A tryptophan on a loop of the Ruminococcus abasic site processing protein is our landmark. Beside it lie several strands and a stretch of mixed charged and hydrophobic residues, and this surface was the target for an antibody Fv.

Here is the target: MTDSWYRRRCVIPASWYYEWGYPVYDDDSRSITEHRNTKKVKFAIQTEGSDITYIAGLYRYEEHDGMQVPMFSVLTREAAGTVKDIHDRMPVILDKDNILEWIRPNGDPSAIVEKALSNMVFERAVDYPRFPPETITA

And here is the starting antibody: VH: QVQLVQSGAEVKKPGSSVKVSCKASGYTFTSYSIHWVRQAPGQGLEWIGYIDPGDGYIEYNQNFKDKATITADESTNTAYMELSSLRSEDTAFYFCARNDDDSSYWGQGTTVTVSS VL: DIQLTQSPSSLSASVGDRVTMSCKSSQSIIFIFDKKIYLAWYQQKPGKAPKLLIYWVSKLASGVPSRFSGSGSGTDFTLTISSLQPEDIATYYCHQSKILSTFGGGTKLEIK

Predicted starting complex, target first:
Amino acid sequence: MTDSWYRRRCVIPASWYYEWGYPVYDDDSRSITEHRNTKKVKFAIQTEGSDITYIAGLYRYEEHDGMQVPMFSVLTREAAGTVKDIHDRMPVILDKDNILEWIRPNGDPSAIVEKALSNMVFERAVDYPRFPPETITA
Amino acid sequence: QVQLVQSGAEVKKPGSSVKVSCKASGYTFTSYSIHWVRQAPGQGLEWIGYIDPGDGYIEYNQNFKDKATITADESTNTAYMELSSLRSEDTAFYFCARNDDDSSYWGQGTTVTVSS
Amino acid sequence: DIQLTQSPSSLSASVGDRVTMSCKSSQSIIFIFDKKIYLAWYQQKPGKAPKLLIYWVSKLASGVPSRFSGSGSGTDFTLTISSLQPEDIATYYCHQSKILSTFGGGTKLEIK
């Protein structure tokens, strides 16, 4: 996606996103058997201090049935900060102040990605009905 | 309009199994989870577990993990709960319910009676 | 693992009385991302499915009479009926849905 990296960057705003991970144990009363026998659970993850999480993406057009359809991909990175506790990958999360430079056609995407946020808060997800686009599963 | 219709009453012997169905209509089945709740005679409500038919995610009350098996069939908009190794203590009224924050949609309930 | 403790277990009152009942959670049930407390109240009459009265502590469900109200903060919650009616004979359950699902033990309300 070299051309999309330079020319077709996008931002996906979300209230939070979801990731699957093992429950985090914070005391020594839990056995290794309990951890190994638990299934992954769904976590909600959000930018610390923000009601909106801005996820970096790339898009391209693909032809389907003779029409050009925009398709996007979420940029991912090695998990950093607090997300490392639950999963090994995370989306590239943008500071609100970097969005315009990120989407600008002649911007510097590498400089913006280097400023990606890594301080996230997470909590076990509440079971929500499936509908709004502001909620993204990574 | 949202409707959950459960299968009829069951009388079973100890050691057998039973499968209760919950057919959903009036909404997009994969958009909401289906919960199962039991109520033994004269007792309170006890949550059993839920299934999210959208991604197949299932959670159980720890007390029911070895007793209940919850499934869903998208092609028929039906959730199922199977109880295994039935004992007299499993005699109860069993409800399915749609997971909603601001509204309440419950099945009519299914009596399961376990007796010799 | 969240426990909900309701009190009293049974309650007797006269028509027109103000009725209160309580529910205590063993831990916080706020979802920090939407800032909602996932505490609901259900009414159940004999032989019927439970009916939602209150969600998110204090929001009245559609079609529920305004004499019902909910309040509380932290881990302590209250259901109030401002003027008890004969049709309010039921068992009342608090319910949490923050971490899985838990019902309280119930408060059985009778009319004198």

The structures and the shifts in binding all came from computation, with nothing measured at the bench. I'll number sequentially along each chain, without an antibody scheme. Antibody residues carry VH or VL, and bare ones, like our tryptophan W16, are the target's.

Round one combined VH S31D, VL F31N and VL I32H. The serine had shared a backbone hydrogen bond with R130, the phenylalanine had rested against W16, A44, E123 and V126, and the isoleucine's backbone had bonded to E123. As a result of these mutations, predicted affinity fell sharply, and no reliable pose emerged. I suspect the lost aromatic ring, though the three effects can't be separated here.

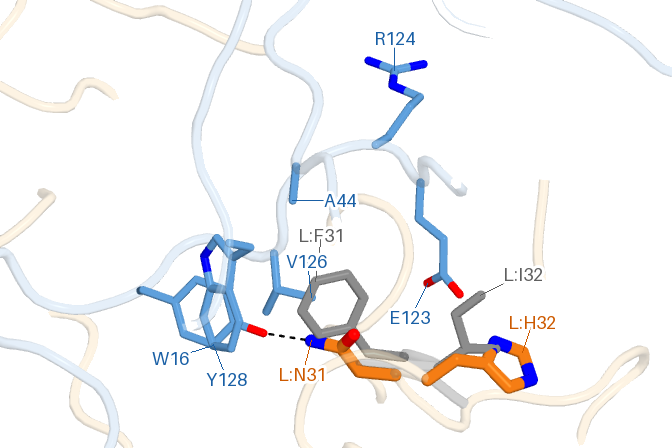
VL F31N and VL I32H near W16, E123 and V126, with old side chains gray, new ones orange and target residues blue. In every panel, a dashed line is a polar contact in that particular model; the description keeps to bonds found in a majority of the models.

Round two tried VL F33L on the starting design, where the ring had touched W16, A44, I45, Q46, V121 and F122. In terms of predicted binding, this was an improvement, and it became the running best. Leucine kept those neighbours except V121, while salt bridges appeared from VH D52 to K42 and VH E59 to K39. Perhaps the smaller hydrophobe let the whole antibody settle better.

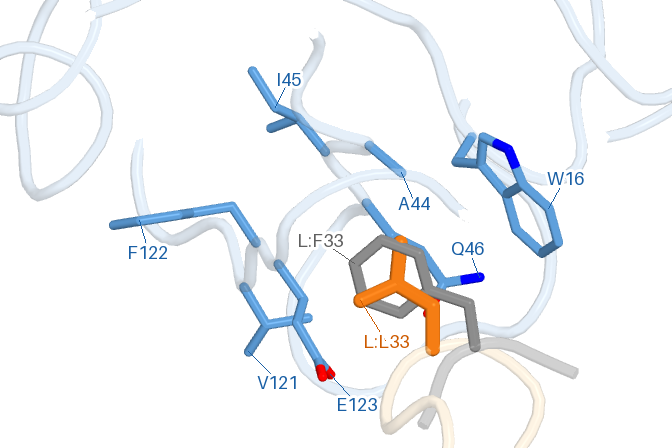
VL F33L among W16, A44, I45 and Q46.

Round three brought VH S33L, VH N99I and VL I32L. Both VH residues had hydrogen-bonded to D127, and the isoleucine had lain against E123. This variant was expected to bind far less tightly than the running best, and its placement was uncertain. Replacing a carboxylate's polar partners with hydrocarbon probably contributed.

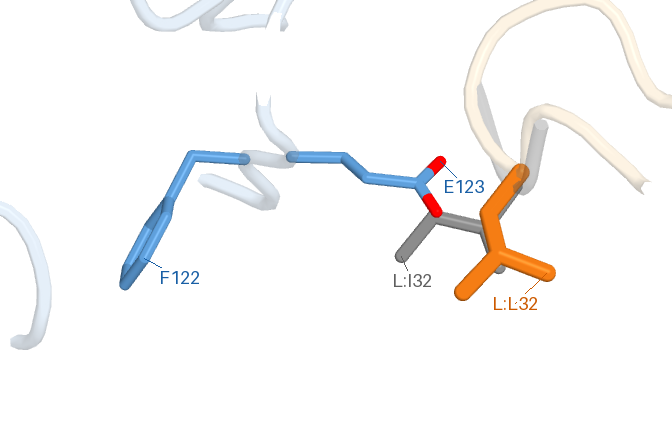
VL I32L beside F122 and E123.

Round four made VH Y57Q, VH E59F and VL W56F. The tyrosine had leaned on W20, the glutamate had paired with K39 and R124, and the tryptophan had no consistent partner. With these mutations, the modelled binder held the target much less firmly. There was no trustworthy structure, but removing a ring contact and salt bridges together was plausibly costly.

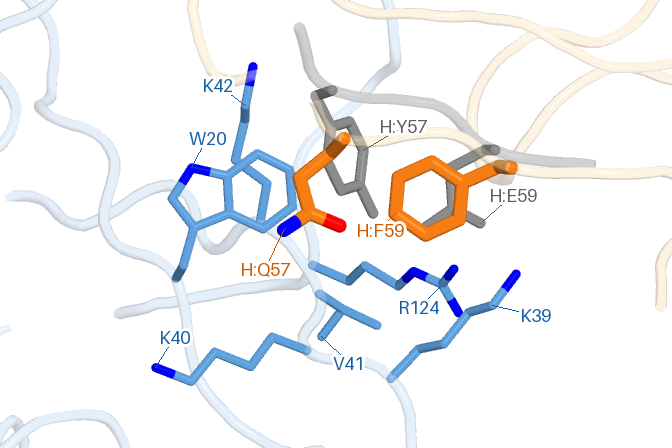
VH Y57Q and VH E59F near W20, K39 and R124.

In round five came VH S31D, VL F31W and VL Y38W. The serine had bonded to R130 through its backbone, the phenylalanine had spanned W16, A44, E123, A125 and V126, and the tyrosine had met V126 and Y128. When evaluated, the trio helped predicted binding and was carried forward. VL W31 kept the old contacts, reached Y128 and hydrogen-bonded to the backbone of R124. VH D31 added packing against R130, VL W38 kept its neighbours, and VH E59 lost K39. An indole offers more surface and a hydrogen-bond donor, which may have mattered, but no mutation was isolated.

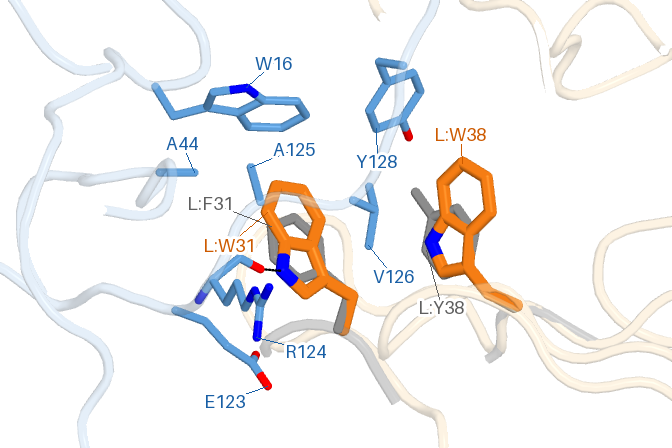
VL F31W and VL Y38W with W16, R124, V126 and Y128.

Round six was VL K35Y, at a lysine that had only grazed D51. As a result, computed affinity dropped steeply, leaving no dependable pose. So faint a contact hardly explains that, although attraction to the nearby acid may have counted, or the ring may not have fitted.

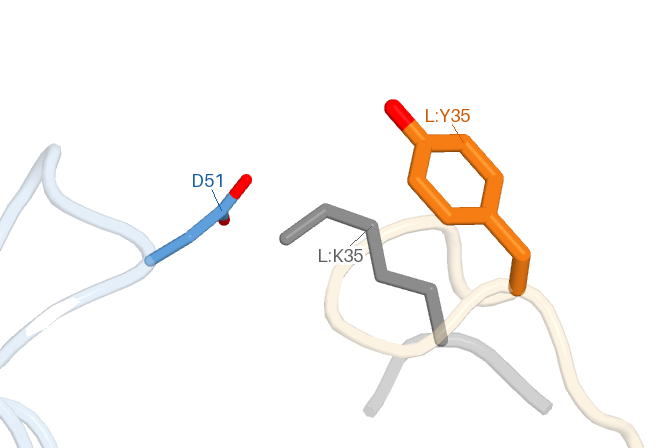
VL K35Y near D51, overlaid on the earlier design's pose.

Round seven introduced VH D101P in CDR-H3, where the aspartate had just brushed Y128 and P129. For predicted binding, this was a step forward from the running best, and it stayed. Proline packed against both residues. Its nonpolar ring probably suited those two rings better than a charge did, and it may have stiffened the loop.

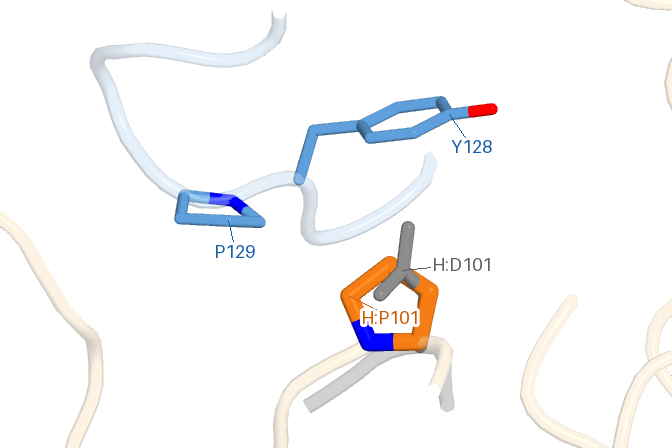
VH D101P beside Y128 and P129.

Round eight combined VH D31L, VH Y57R and VL L33M. The aspartate had contacted R130 and F131, the tyrosine W20, V41 and K42, and the leucine the patch around W16 and A44. The variant was expected to bind about as well as the running best, and wasn't kept. Methionine additionally reached V121 and E123 and made a backbone bond to Q46. Arginine bonded to the backbone of A125 but sat near the like-charged R124, and VH D52 lost its bridge to K42. Gains and losses may have cancelled.

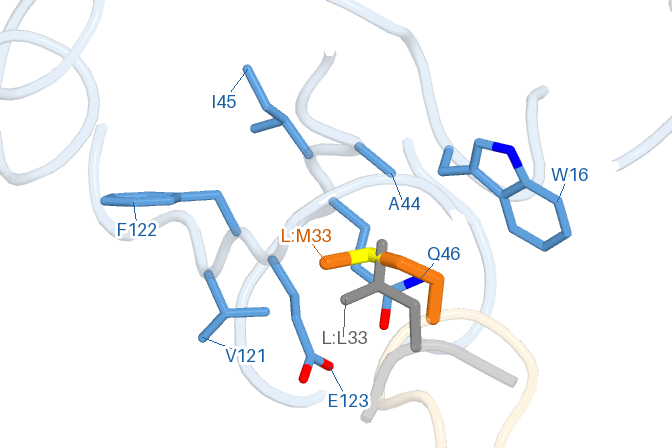
VL L33M among W16, Q46, V121 and E123.

Round nine tested VH E59W, replacing a glutamate that had formed a salt bridge with R124. With tryptophan there, the binder was predicted to hold the target far less firmly, and it couldn't be placed with confidence. The likely cause was lost charge pairing, added bulk, or both, which would also fit the phenylalanine in round four.

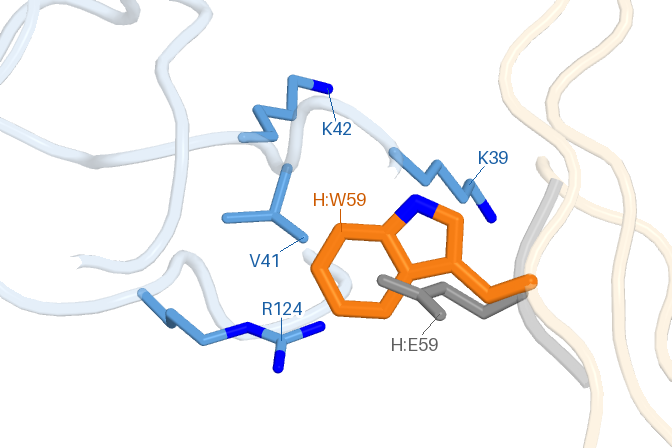
VH E59W near K39, K42 and R124, overlaid on the earlier design's pose.

Round ten made VH D31K, VL L33Y and VL L100P. The aspartate had adjoined R130 and F131, VL L33 had occupied the W16 patch, and VL L100 had scarcely reached R124. On evaluation, the set badly hurt predicted binding and gave no clear pose. Repulsion from R130, crowding by tyrosine and a proline-distorted CDR-L3 are all possible explanations.

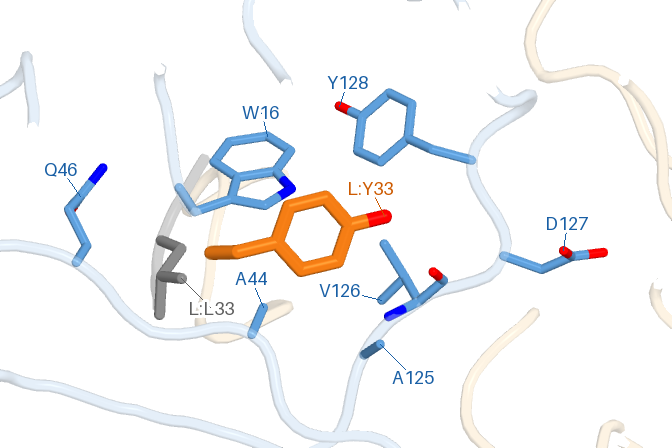
VL L33Y near W16, A44 and Q46, overlaid on the earlier design's pose.

Round eleven brought VH Y57F, VL W31F and VL I32K. Besides packing, the tyrosine had bonded to the backbone of K42, the tryptophan to that of R124, and the isoleucine to E123. After these mutations, predicted affinity roughly held, and the running best stood. The bonds to K42 and R124 vanished, though the rings still met W20 and W16 respectively. Lysine preserved the E123 contacts, and VL K35 gained a salt bridge to D51, possibly offsetting the losses.

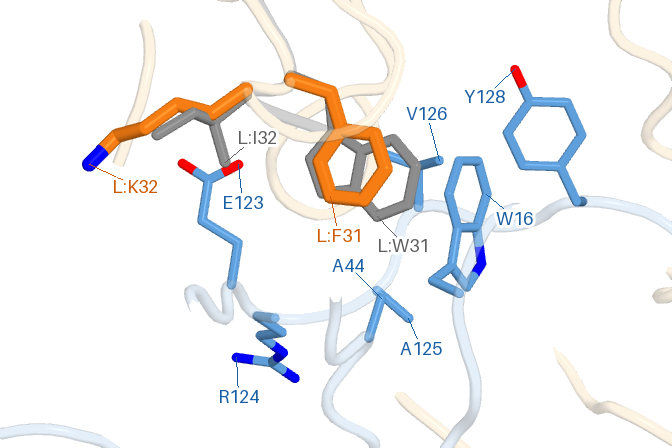
VL W31F and VL I32K with W16, E123 and R124.

Round twelve tried VH G54H, VH I58D and VL D34S. The glycine had skimmed R130, the isoleucine's backbone had bonded to K39, and the aspartate had touched W16 and hydrogen-bonded to Y128. In terms of modelled binding, this was a long step backward from the running best. Histidine packed against R130 and the new aspartate paired with K39, but serine lost the Y128 bond. VH T30 also let go of R130, and VH D55 of W20 and K42. Apparently the new contacts couldn't pay for the old.

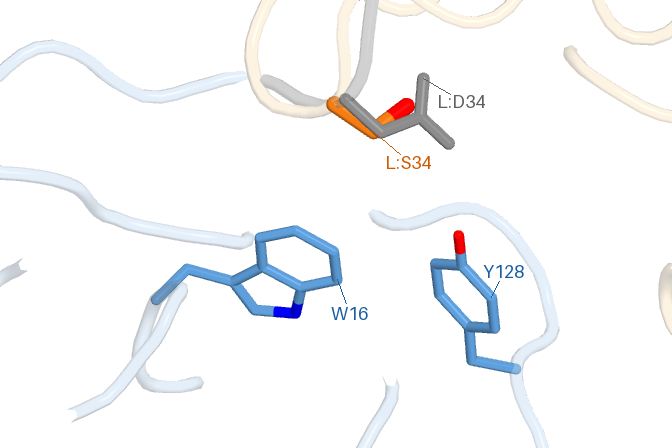
VL D34S beside W16 and Y128.

Round thirteen combined VH Y32E, VH Y57F and VH I58F. The first tyrosine had rested on P129, the second on W20, V41 and K42, and the isoleucine had bonded to K39. The variant was expected to bind much less tightly than the running best. Glutamate made only glancing contact, and hydrogen bonds to K39, K42 and R130 disappeared. Since VH Y57F had been tolerated in round eleven, albeit in different company, I'd suspect the other two.

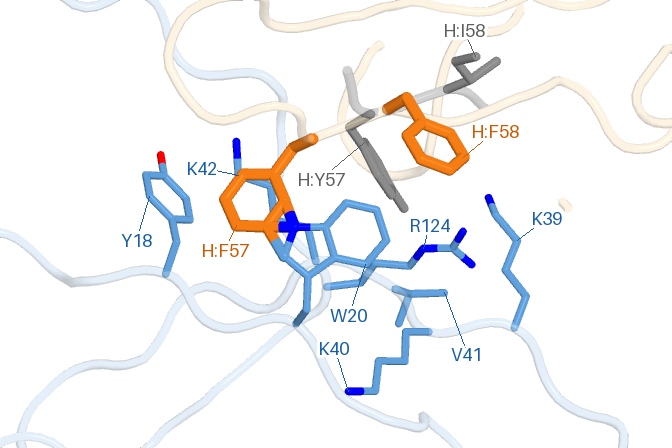
VH Y57F and VH I58F near W20, K39 and K42.

Round fourteen made VH D100S, VL I30F and VL I32R. The aspartate had lacked a steady partner, VL I30 had barely reached E123, and VL I32 had packed against it and bonded to it through the backbone. With these mutations, the modelled binder held the target more firmly, and all three were kept. Arginine retained those contacts and added a salt bridge to E123, packing against V121 and a bond to the backbone of F122. Serine took over P129 from VH P101, phenylalanine stayed peripheral, and VL K35 paired with D51. Arginine is a tempting explanation, but it wasn't tested alone.

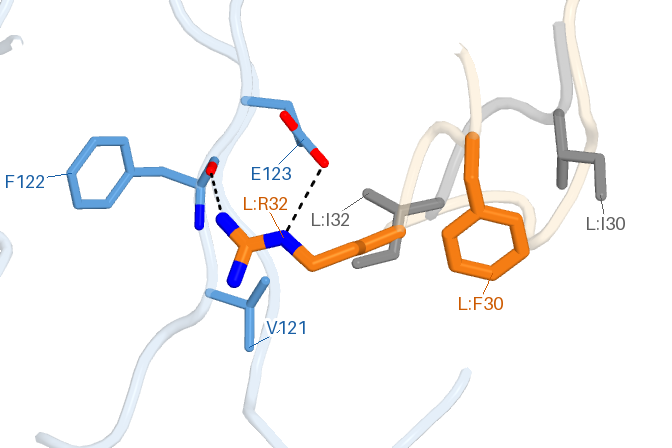
VL I32R and VL I30F with V121, F122 and E123.

Round fifteen tried VL R32I, VL L33A and VL S97R. The arginine had engaged V121 through E123, the leucine had filled the W16 patch, and the serine had lightly touched V126. When evaluated, these mutations severely hurt predicted binding, and no convincing pose remained. Losing both the salt bridge and the leucine's packing probably mattered, and the new arginine may have crowded the interface.

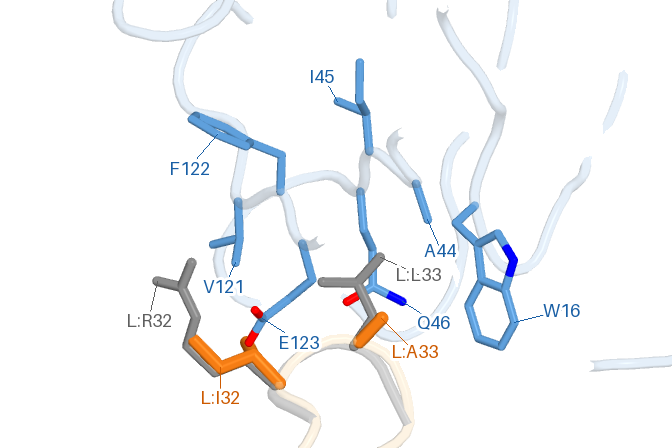
VL L33A and VL R32I near W16, Q46 and E123, overlaid on the earlier design's pose.

So the best design came from round fourteen, and it was predicted to bind far better than the start, with a confidently modelled interface. It carried VH S31D, VH D100S and VH D101P, along with VL I30F, VL F31W, VL I32R, VL F33L and VL Y38W.

Here is its sequence: VH: QVQLVQSGAEVKKPGSSVKVSCKASGYTFTDYSIHWVRQAPGQGLEWIGYIDPGDGYIEYNQNFKDKATITADESTNTAYMELSSLRSEDTAFYFCARNSPDSSYWGQGTTVTVSS VL: DIQLTQSPSSLSASVGDRVTMSCKSSQSIFWRLDKKIWLAWYQQKPGKAPKLLIYWVSKLASGVPSRFSGSGSGTDFTLTISSLQPEDIATYYCHQSKILSTFGGGTKLEIK

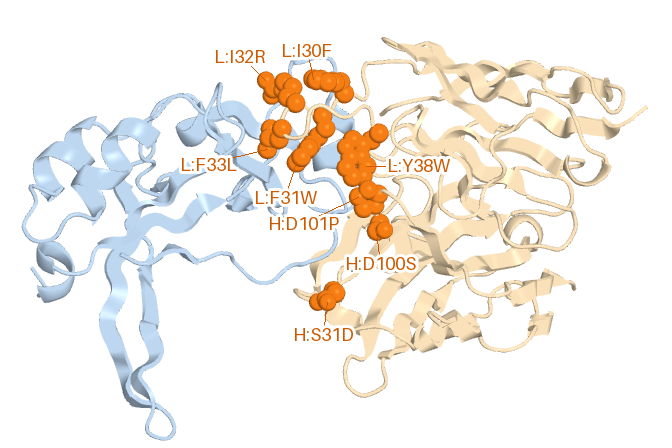
The whole final complex, with the target pale blue, the binder pale orange and side chains that differ from the start as orange spheres.

What, then, did this target want? In CDR-L1, the predictions favored an aromatic at VL 31 against W16 and V126, and a medium aliphatic at VL 33, where leucine beat phenylalanine directly. They favored lysine over tyrosine at VL 35, near D51. On the weaker evidence of grouped mutations, they also favored arginine at VL 32 facing E123, with aspartate at VL 34 and an aromatic at VL 38 beside Y128.

In VH, they favored proline at VH 101 against Y128, glutamate at VH 59 for R124 and, less certainly, rings at VH 32 and VH 57 against P129 and W20. The best design also kept small polar partners around D127, and acids at VH 52 and VH 55 for R130. The predictions argued against putting bulky aromatics in place of the charges at VH 59 and VL 35, and more tentatively against surrounding D127 with hydrocarbon or stripping away the hydrophobic cover on W16.